Editing a minibinder against a bacterial lysozyme

The starting design is an 81-residue minibinder that rests its strands and loops against a bacterial lysozyme. Every structure and binding effect here is computed, and none is measured.

Target: MDKVKERIKSHEGFRDTVYSDSLGFATIGYGHLVLPDDPYVEGVVYPKNDLEKVFDNDFKIALRSAESLLEGIDHNEDIKGVIVEMCFQLGKPRVMKFKKMWEGLKEKDMQKMASEMIDSNWHKQTTKRCESLAEIIANTYI

Starting design: EKLLDYAGKTVIFAGDTLTLPDGSKWNAKMKNNESDYLDIYALIKLPGSDKLVLAQFIVYDDGDDDEDTFKVKSAKVVKEN

A model of the two together, with the target as the first chain:
Amino acid sequence: MDKVKERIKSHEGFRDTVYSDSLGFATIGYGHLVLPDDPYVEGVVYPKNDLEKVFDNDFKIALRSAESLLEGIDHNEDIKGVIVEMCFQLGKPRVMKFKKMWEGLKEKDMQKMASEMIDSNWHKQTTKRCESLAEIIANTYI
Amino acid sequence: EKLLDYAGKTVIFAGDTLTLPDGSKWNAKMKNNESDYLDIYALIKLPGSDKLVLAQFIVYDDGDDDEDTFKVKSAKVVKEN
């Protein structure tokens, strides 16, 4: 899982101060959405160690989501890592909706699984990230 | 409040936009969660307001292969600032 964490961190980037996206949503650390209960405010630099802990918790949520979705399905560590990152980026409910991707995995058809990842709005929105993950799926086997 | 009116209806959660059954679009971000239910936690910025609302949508597992489209079972406000 450490390799998966580093891949996610690479895609999300790191900020030790609050930054707002174009829609005004505050983010900090490794892509962490600032929630009403979070203490983070603009103009303050926060310790990296604290933000690493926030990432570890966000990753744990994604990992548990992926484990739930993969329950009873034959897979490998490459597949699990891809599903974990999808859950981190998209959330469990969205990843669950990739019905044809899940059919491909259950059939052990890695080409189908990868092509159905590409055939998505996710691909249109974050093209390079989606293609990088689909390539991992296309090049692995169960 | 307003979210209760959407039970049984379809929402579209594409990128950072929540599209409501009436075509209204709200700025929103989905939060991942650990629940065993089909829960969507979304941080919503209401139109014309600086107010943030954390809302919970319970959705159906409806077999539809569109990762942005969800049929709502229930919705409620969890927290607001």
């Amino acid at each position: 899982m450490d390799k998966v964490k580093e891949r996610i961190k690479s895609h999300e980037g790191f900020r030790d101060t609050v930054y707002s996206d174009s829609l005004g949503f505050a983010t900090i650390g490794y892509g962490h959405l600032v929630l009403p209960d979070d203490p983070y405010v603009e103009g303050v630099v926060y310790p990296k160690n604290d933000l690493e802990k926030v990432f570890d918790n966000d990753f744990k949520i994604a990992l548990r989501s992926a484990e739930s979705l993969l329950e009873g399905i034959d897979h490998n560590e490459d597949i699990k890592g891809v599903i974990v990152e999808m859950c981190f980026q998209l959330g469990k409910p969205r990843v669950m909706k990739f019905k044809k991707m899940w059919e491909g995995l259950k059939e052990k058809d890695m080409q189908k699984m990868a092509s159905e990842m590409i055939d998505s709005n996710w691909h249109k929105q974050t093209t390079k990230r989606c293609e990088s993950l689909a390539e991992i799926i296309a090049n692995t086997y169960i | 409040e307003k979210l209760l009116d959407y039970a049984g209806k379809t929402v579209i959660f594409a990128g950072d936009t929540l599209t409501l059954p009436d075509g209204s679009k709200w700025n929103a971000k989905m939060k991942n969660n650990e629940s065993d239910y089909l829960d969507i936690y979304a941080l919503i910025k209401l139109p014309g307001s600086d107010k943030l609302v954390l809302a919970q949508f319970i959705v159906y597992d409806d077999g539809d292969d569109d990762e942005d489209t969800f049929k709502v079972k229930s919705a409620k406000v969890v927290k607001e600032n």

The binder's strands cover target L23, F25 and L33, while its acidic loop residues meet target R64, R94, K97 and K99. Edited positions always belong to the binder, and each step starts from the running best.

Problem 1. Binder E67 lies against target R94, F98 and N121 and hydrogen-bonds to the target backbone. Should E to P at position 67 go forward?

Solution. It is optional; predicted binding seems unaffected, so the running best stays. Proline gives up those bonds but touches target K97 and F98, which may compensate.

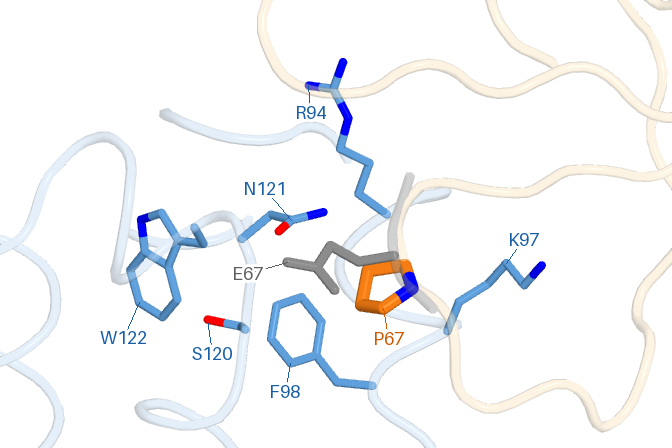
E to P at position 67 near target K97 and F98, with the old side chain gray, the new one orange and target residues blue. Here and below, any dashes link polar atoms that lie close in one sampled model; the text goes by what most predictions agree on, which may be fewer bonds.

Problem 2. Binder A28 grazes target F25, and binder N32 hydrogen-bonds to the backbone of target C87 and K92. What do A to W at position 28 and N to W at position 32 do to affinity?

Solution. They lower predicted affinity sharply, leaving no reliable pose. Either tryptophan may be too bulky.

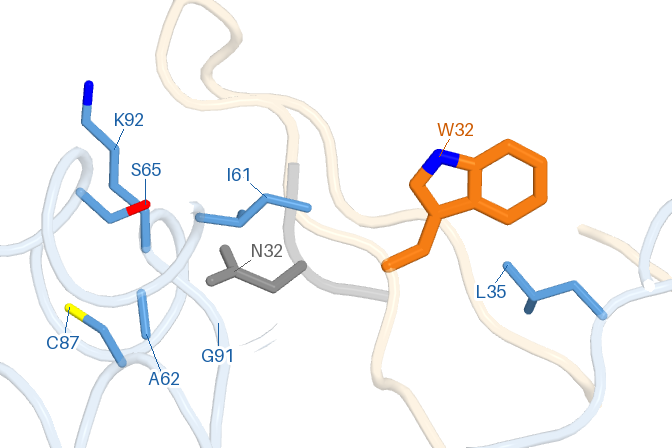
N to W at position 32, near target I61, C87 and K92.

Problem 3. Binder E34 touches target I61 and forms a salt bridge with target R64. After E to D at position 34, does the binder attach better?

Solution. No, it is predicted to attach about as before. Aspartate no longer reaches target I61 but keeps the bridge, which seems sufficient.

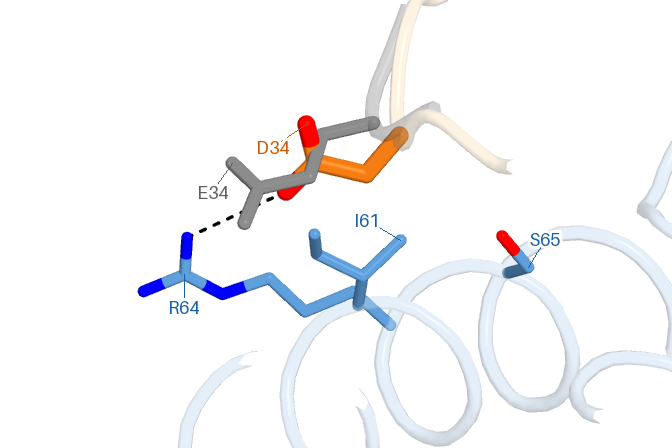
E to D at position 34, near target I61 and R64.

Problem 4. Binder G63, in a loop, brushes target K99. Does G to E at position 63 improve complementarity?

Solution. No, modelled binding is essentially unchanged. Glutamate also only brushes the lysine, so its charge probably adds little.

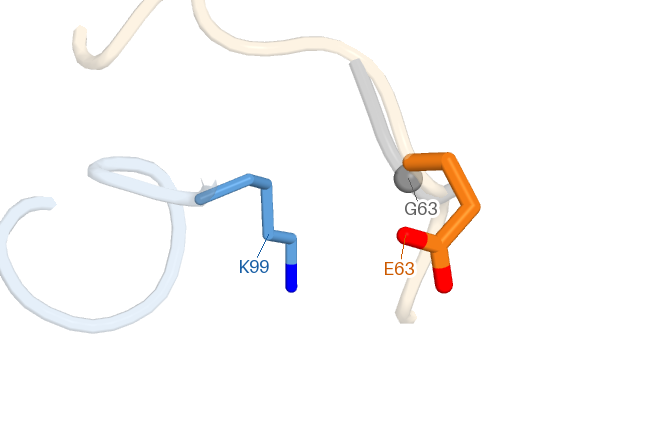
G to E at position 63, near target K99.

Problem 5. Binder F13 hydrogen-bonds through its backbone to target R94, and binder E67 bonds to the backbone of target N121 and W122. Are F to L at position 13 and E to W at position 67 likely to hurt?

Solution. Yes, they are predicted to hurt binding. No dependable pose emerges, and neither edit can be blamed alone.

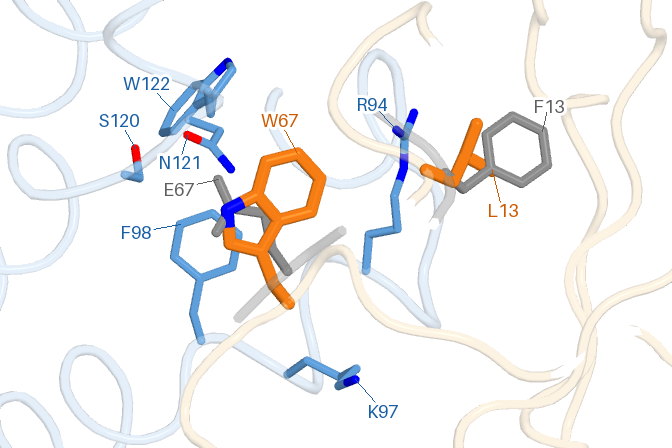
F to L at position 13 and E to W at position 67, near target R94, F98 and N121.

Problem 6. Binder D65 touches target K99 and K100, close to the like charge of target E116. Should D to E at position 65 go forward?

Solution. It is optional; predicted binding hardly moves, and D65 stays. The hydrogen bond to the target backbone shifts from K99 to K100, apparently an even trade.

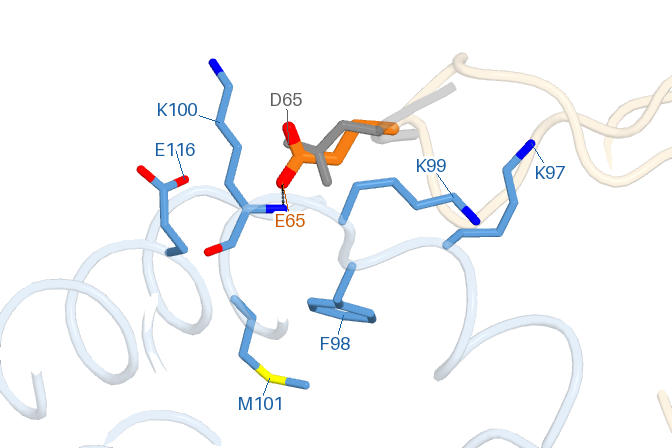
D to E at position 65, near target K99, K100 and E116.

Problem 7. The backbone of binder D66 bonds to target K97, while binder E67 rests on target R94, F98 and N121. What do D to F at position 66 and E to I at position 67 do to affinity?

Solution. They lower predicted affinity. F66 keeps the backbone bond, but I67 touches only target K97. Removing two acids beside this basic patch may be the cost.

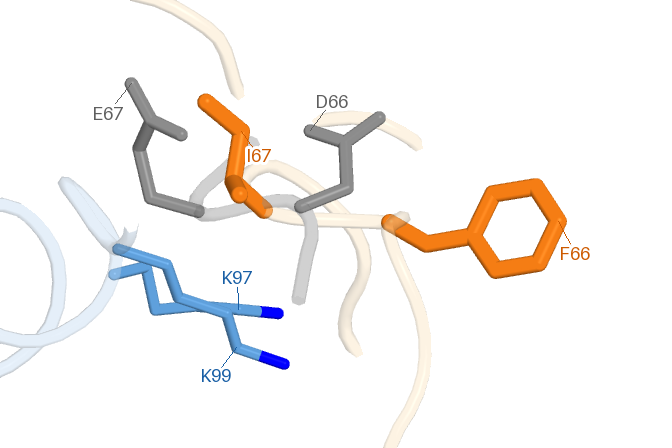
D to F at position 66 and E to I at position 67, near target K97 and K99.

Problem 8. Binder F13 bonds through its backbone to target R94, and binder G63 skims target K99. After F to E at position 13 and G to D at position 63, does the binder attach better?

Solution. No, it is predicted to attach far less well, with no credible pose. Position 63 tolerates an acid in step 4, so suspicion falls on losing the ring at 13, though that edit is not isolated.

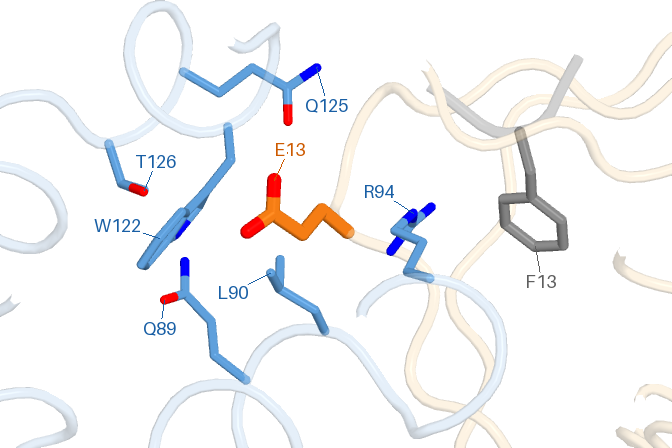
F to E at position 13, overlaid on the earlier pose near target L90, R94 and W122.

Problem 9. Binder I44, on the fourth strand, scarcely reaches target F25. Does I to F at position 44 improve the fit?

Solution. Yes, computed binding improves, and the edit joins the running best. F44 has no steady target contact, but binder F13, N27 and M30 gain contacts with target R94, L23 and L90, respectively. The effect is probably indirect.

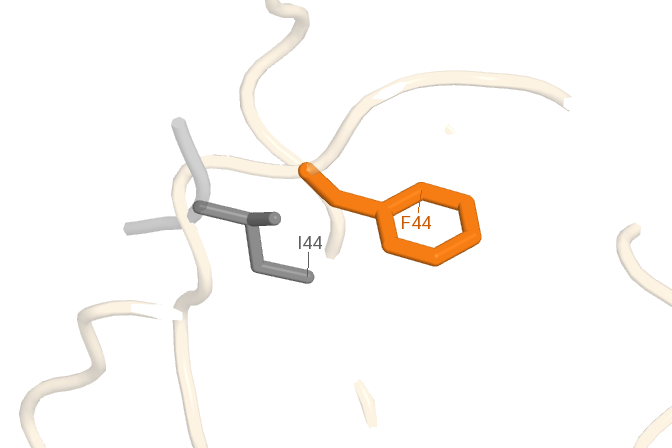
I to F at position 44, with no target residue close enough to draw.

Problem 10. Binder Y41, on the same strand, rests on target L33 and L35. Is Y to L at position 41 likely to hurt?

Solution. Yes, predicted binding suffers badly, and the pose becomes uncertain. The two target leucines may need a broad ring to lie against.

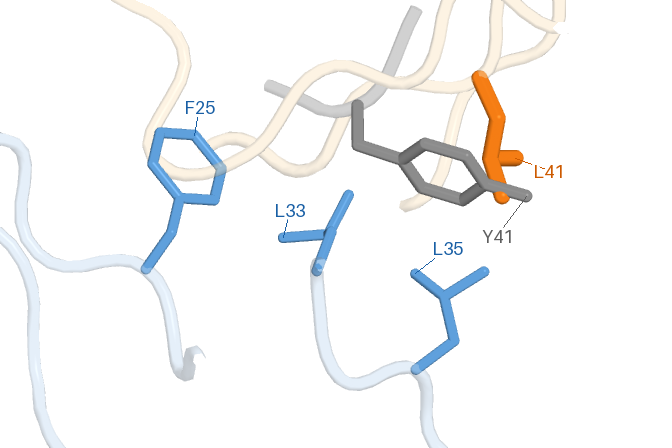
Y to L at position 41, overlaid on the earlier pose near target L33 and L35.

Problem 11. Binder K29 forms a salt bridge with target D21 and touches target L23 and F25. Should K to W at position 29 go forward?

Solution. No; it seems to undermine predicted binding. Tryptophan spreads over target F25, T27, G31 and L33, which apparently cannot repay the lost charge pair.

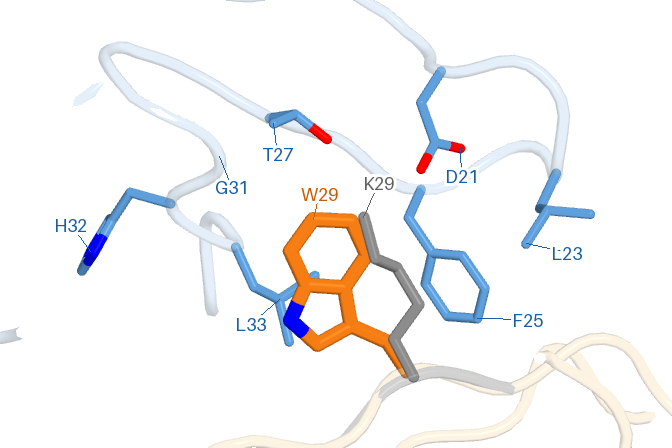
K to W at position 29, near target D21, F25 and L33.

Problem 12. Binder E67 now touches target F98 and bonds to the backbone of target N121. What does E to R at position 67 do to affinity?

Solution. It raises predicted affinity and is carried forward. Arginine lies along target K97 and F98 and hydrogen-bonds to the backbone of target D119. Its reach may help, although proline also reaches the first two without benefit.

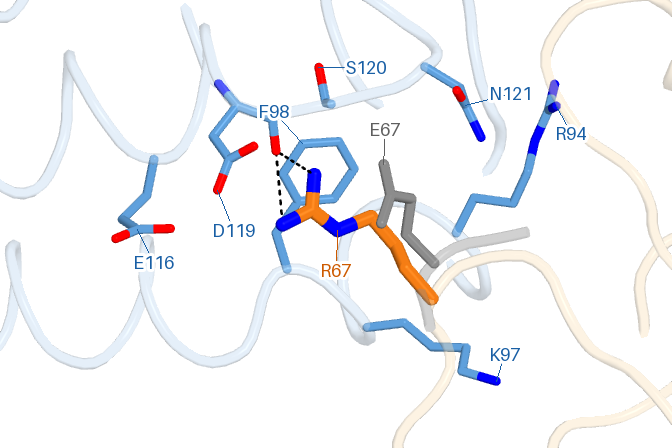
E to R at position 67, near target K97, F98 and D119.

Problem 13. Binder A28, on the third strand, just grazes target F25. After A to L at position 28, does the binder attach better?

Solution. No, modelled attachment is far weaker, with no trustworthy pose. Together with step 2, this suggests room for only a small side chain.

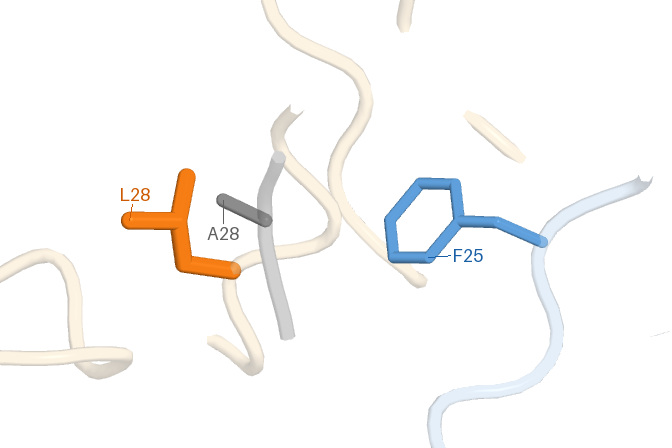
A to L at position 28, overlaid on the earlier pose near target F25.

Problem 14. Binder M30 sits against target L90 and G91. Does M to K at position 30 improve complementarity?

Solution. No, predicted binding worsens greatly, and no reliable pose remains. Burying a charge in place of methionine may be costly in this setting.

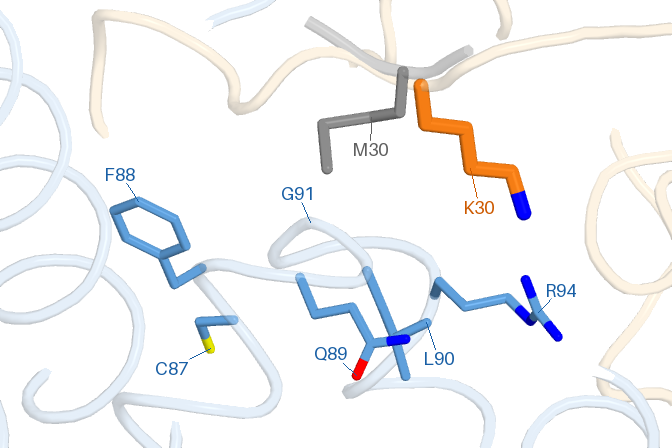
M to K at position 30, near target L90 and G91.

Problem 15. Binder M30 touches target L90 and G91, and binder L43 touches target G24 and F25. Are M to K at position 30 and L to K at position 43 together likely to hurt?

Solution. No, they are predicted to help, and both enter the running best. K30 hydrogen-bonds to the backbone of target F88, and K43 to that of target G24. Binder R67 also gains a salt bridge with target E116. The edit at 43 reverses the result of step 14, perhaps by reseating the binder, but is untested alone.

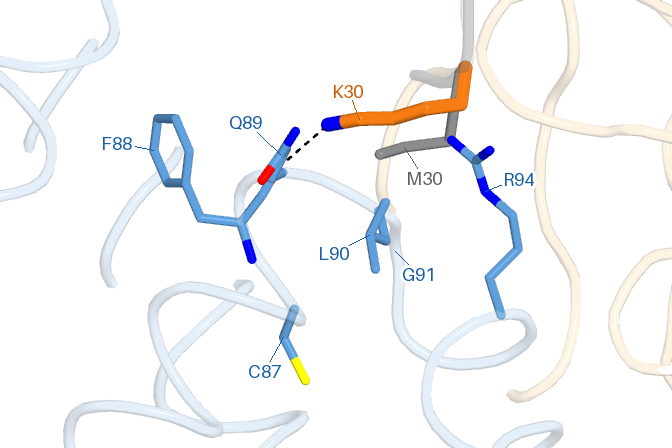
M to K at position 30, near target F88, Q89 and L90.

Problem 16. Binder E34 pairs with target R64, and binder R67 with target E116. Should E to D at position 34 and R to D at position 67 go forward?

Solution. They are optional; predicted binding holds steady, and the running best stays. D34 keeps its bridge, while D67 pairs with target R94 and bonds to the backbone of target N121 and W122. Position 67 seems to find partners for either charge.

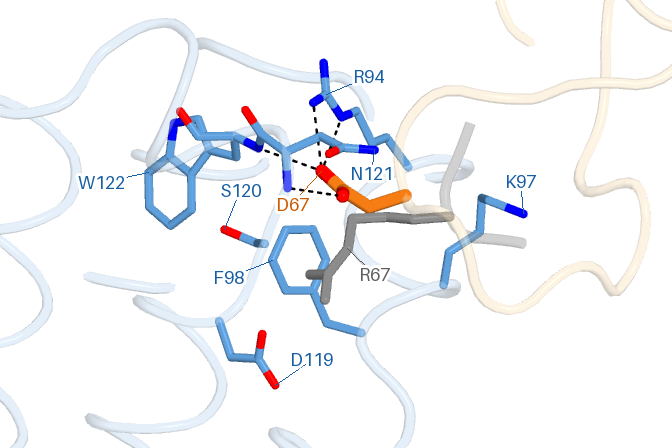
R to D at position 67, near target R94, N121 and W122.

Problem 17. Binder E34 rests on target I61 and bridges to target R64. What does E to N at position 34 do to affinity?

Solution. It lowers predicted affinity. Asparagine only skims that target helix. Since the similarly sized aspartate is tolerated, the missing charge is the likely cause.

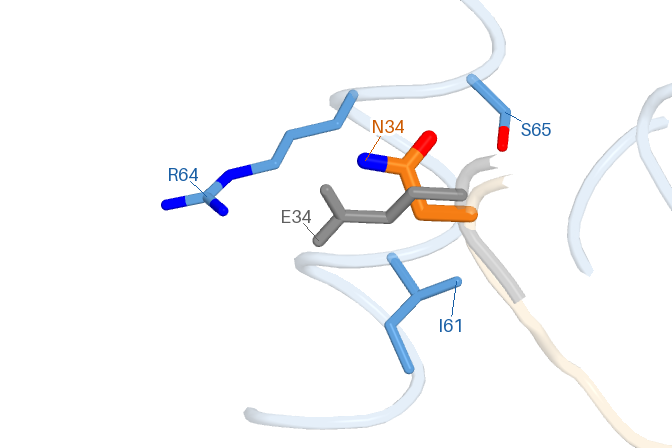
E to N at position 34, near target I61, R64 and S65.

Problem 18. Binder N27 touches target L23, and binder N33 brushes target I61 and S65. After N to M at position 27 and N to F at position 33, does the binder attach better?

Solution. No, it is predicted to attach far less well. Local contacts change little and do not explain the drop, though elsewhere binder D61 loses its bridge to target K99.

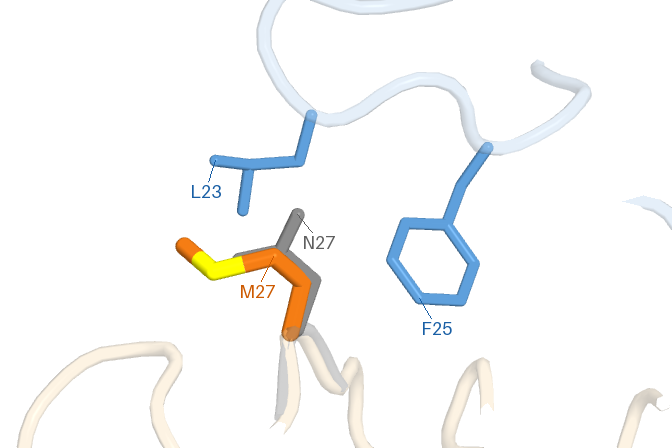
N to M at position 27, near target L23 and F25.

Problem 19. Binder E34 lies on target I61 and pairs with target R64. Does E to H at position 34 improve the fit?

Solution. No, computed binding worsens. Histidine touches target R64 without a salt bridge, again suggesting that the negative charge matters.

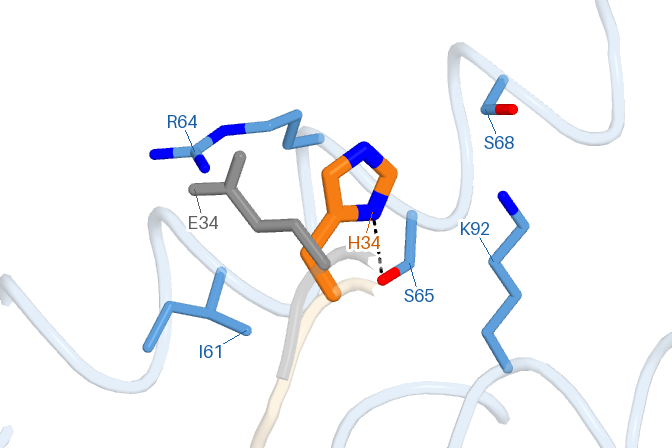
E to H at position 34, near target I61 and R64.

The overall best comes from step 15 and is predicted to bind far better than the start. It carries M to K at position 30, L to K at position 43, I to F at position 44 and E to R at position 67.

Final design: EKLLDYAGKTVIFAGDTLTLPDGSKWNAKKKNNESDYLDIYAKFKLPGSDKLVLAQFIVYDDGDDDRDTFKVKSAKVVKEN

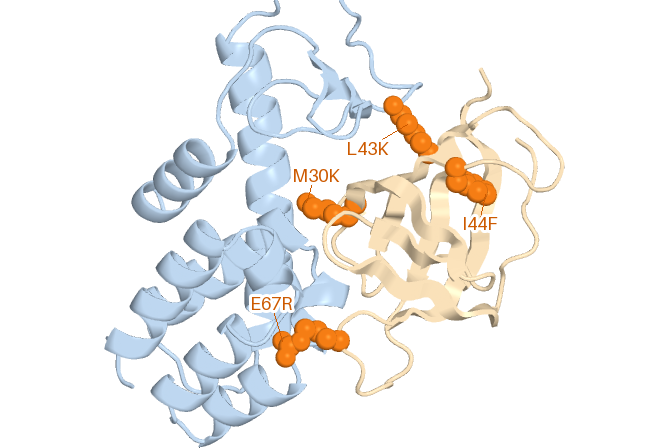
The final complex, with the target pale blue, the binder pale orange and the changed side chains as orange spheres.

Against this target, the predictions favor an acid at binder position 34 for target R64, lysine at 29 for target D21, and tyrosine at 41 over target L33 and L35. They favor lysines at 30 and 43 together, each bonding to the target backbone, and phenylalanine at 44 and probably at 13. Position 67 is more permissive: arginine helps, and aspartate can stand in, at least alongside aspartate at 34.

The predictions discourage bulk at 28, a neutral residue at 34, tryptophan at 29, leucine at 41, and lysine at 30 alone. They also disfavor the paired hydrophobic replacements at 27 and 33, and at 66 and 67.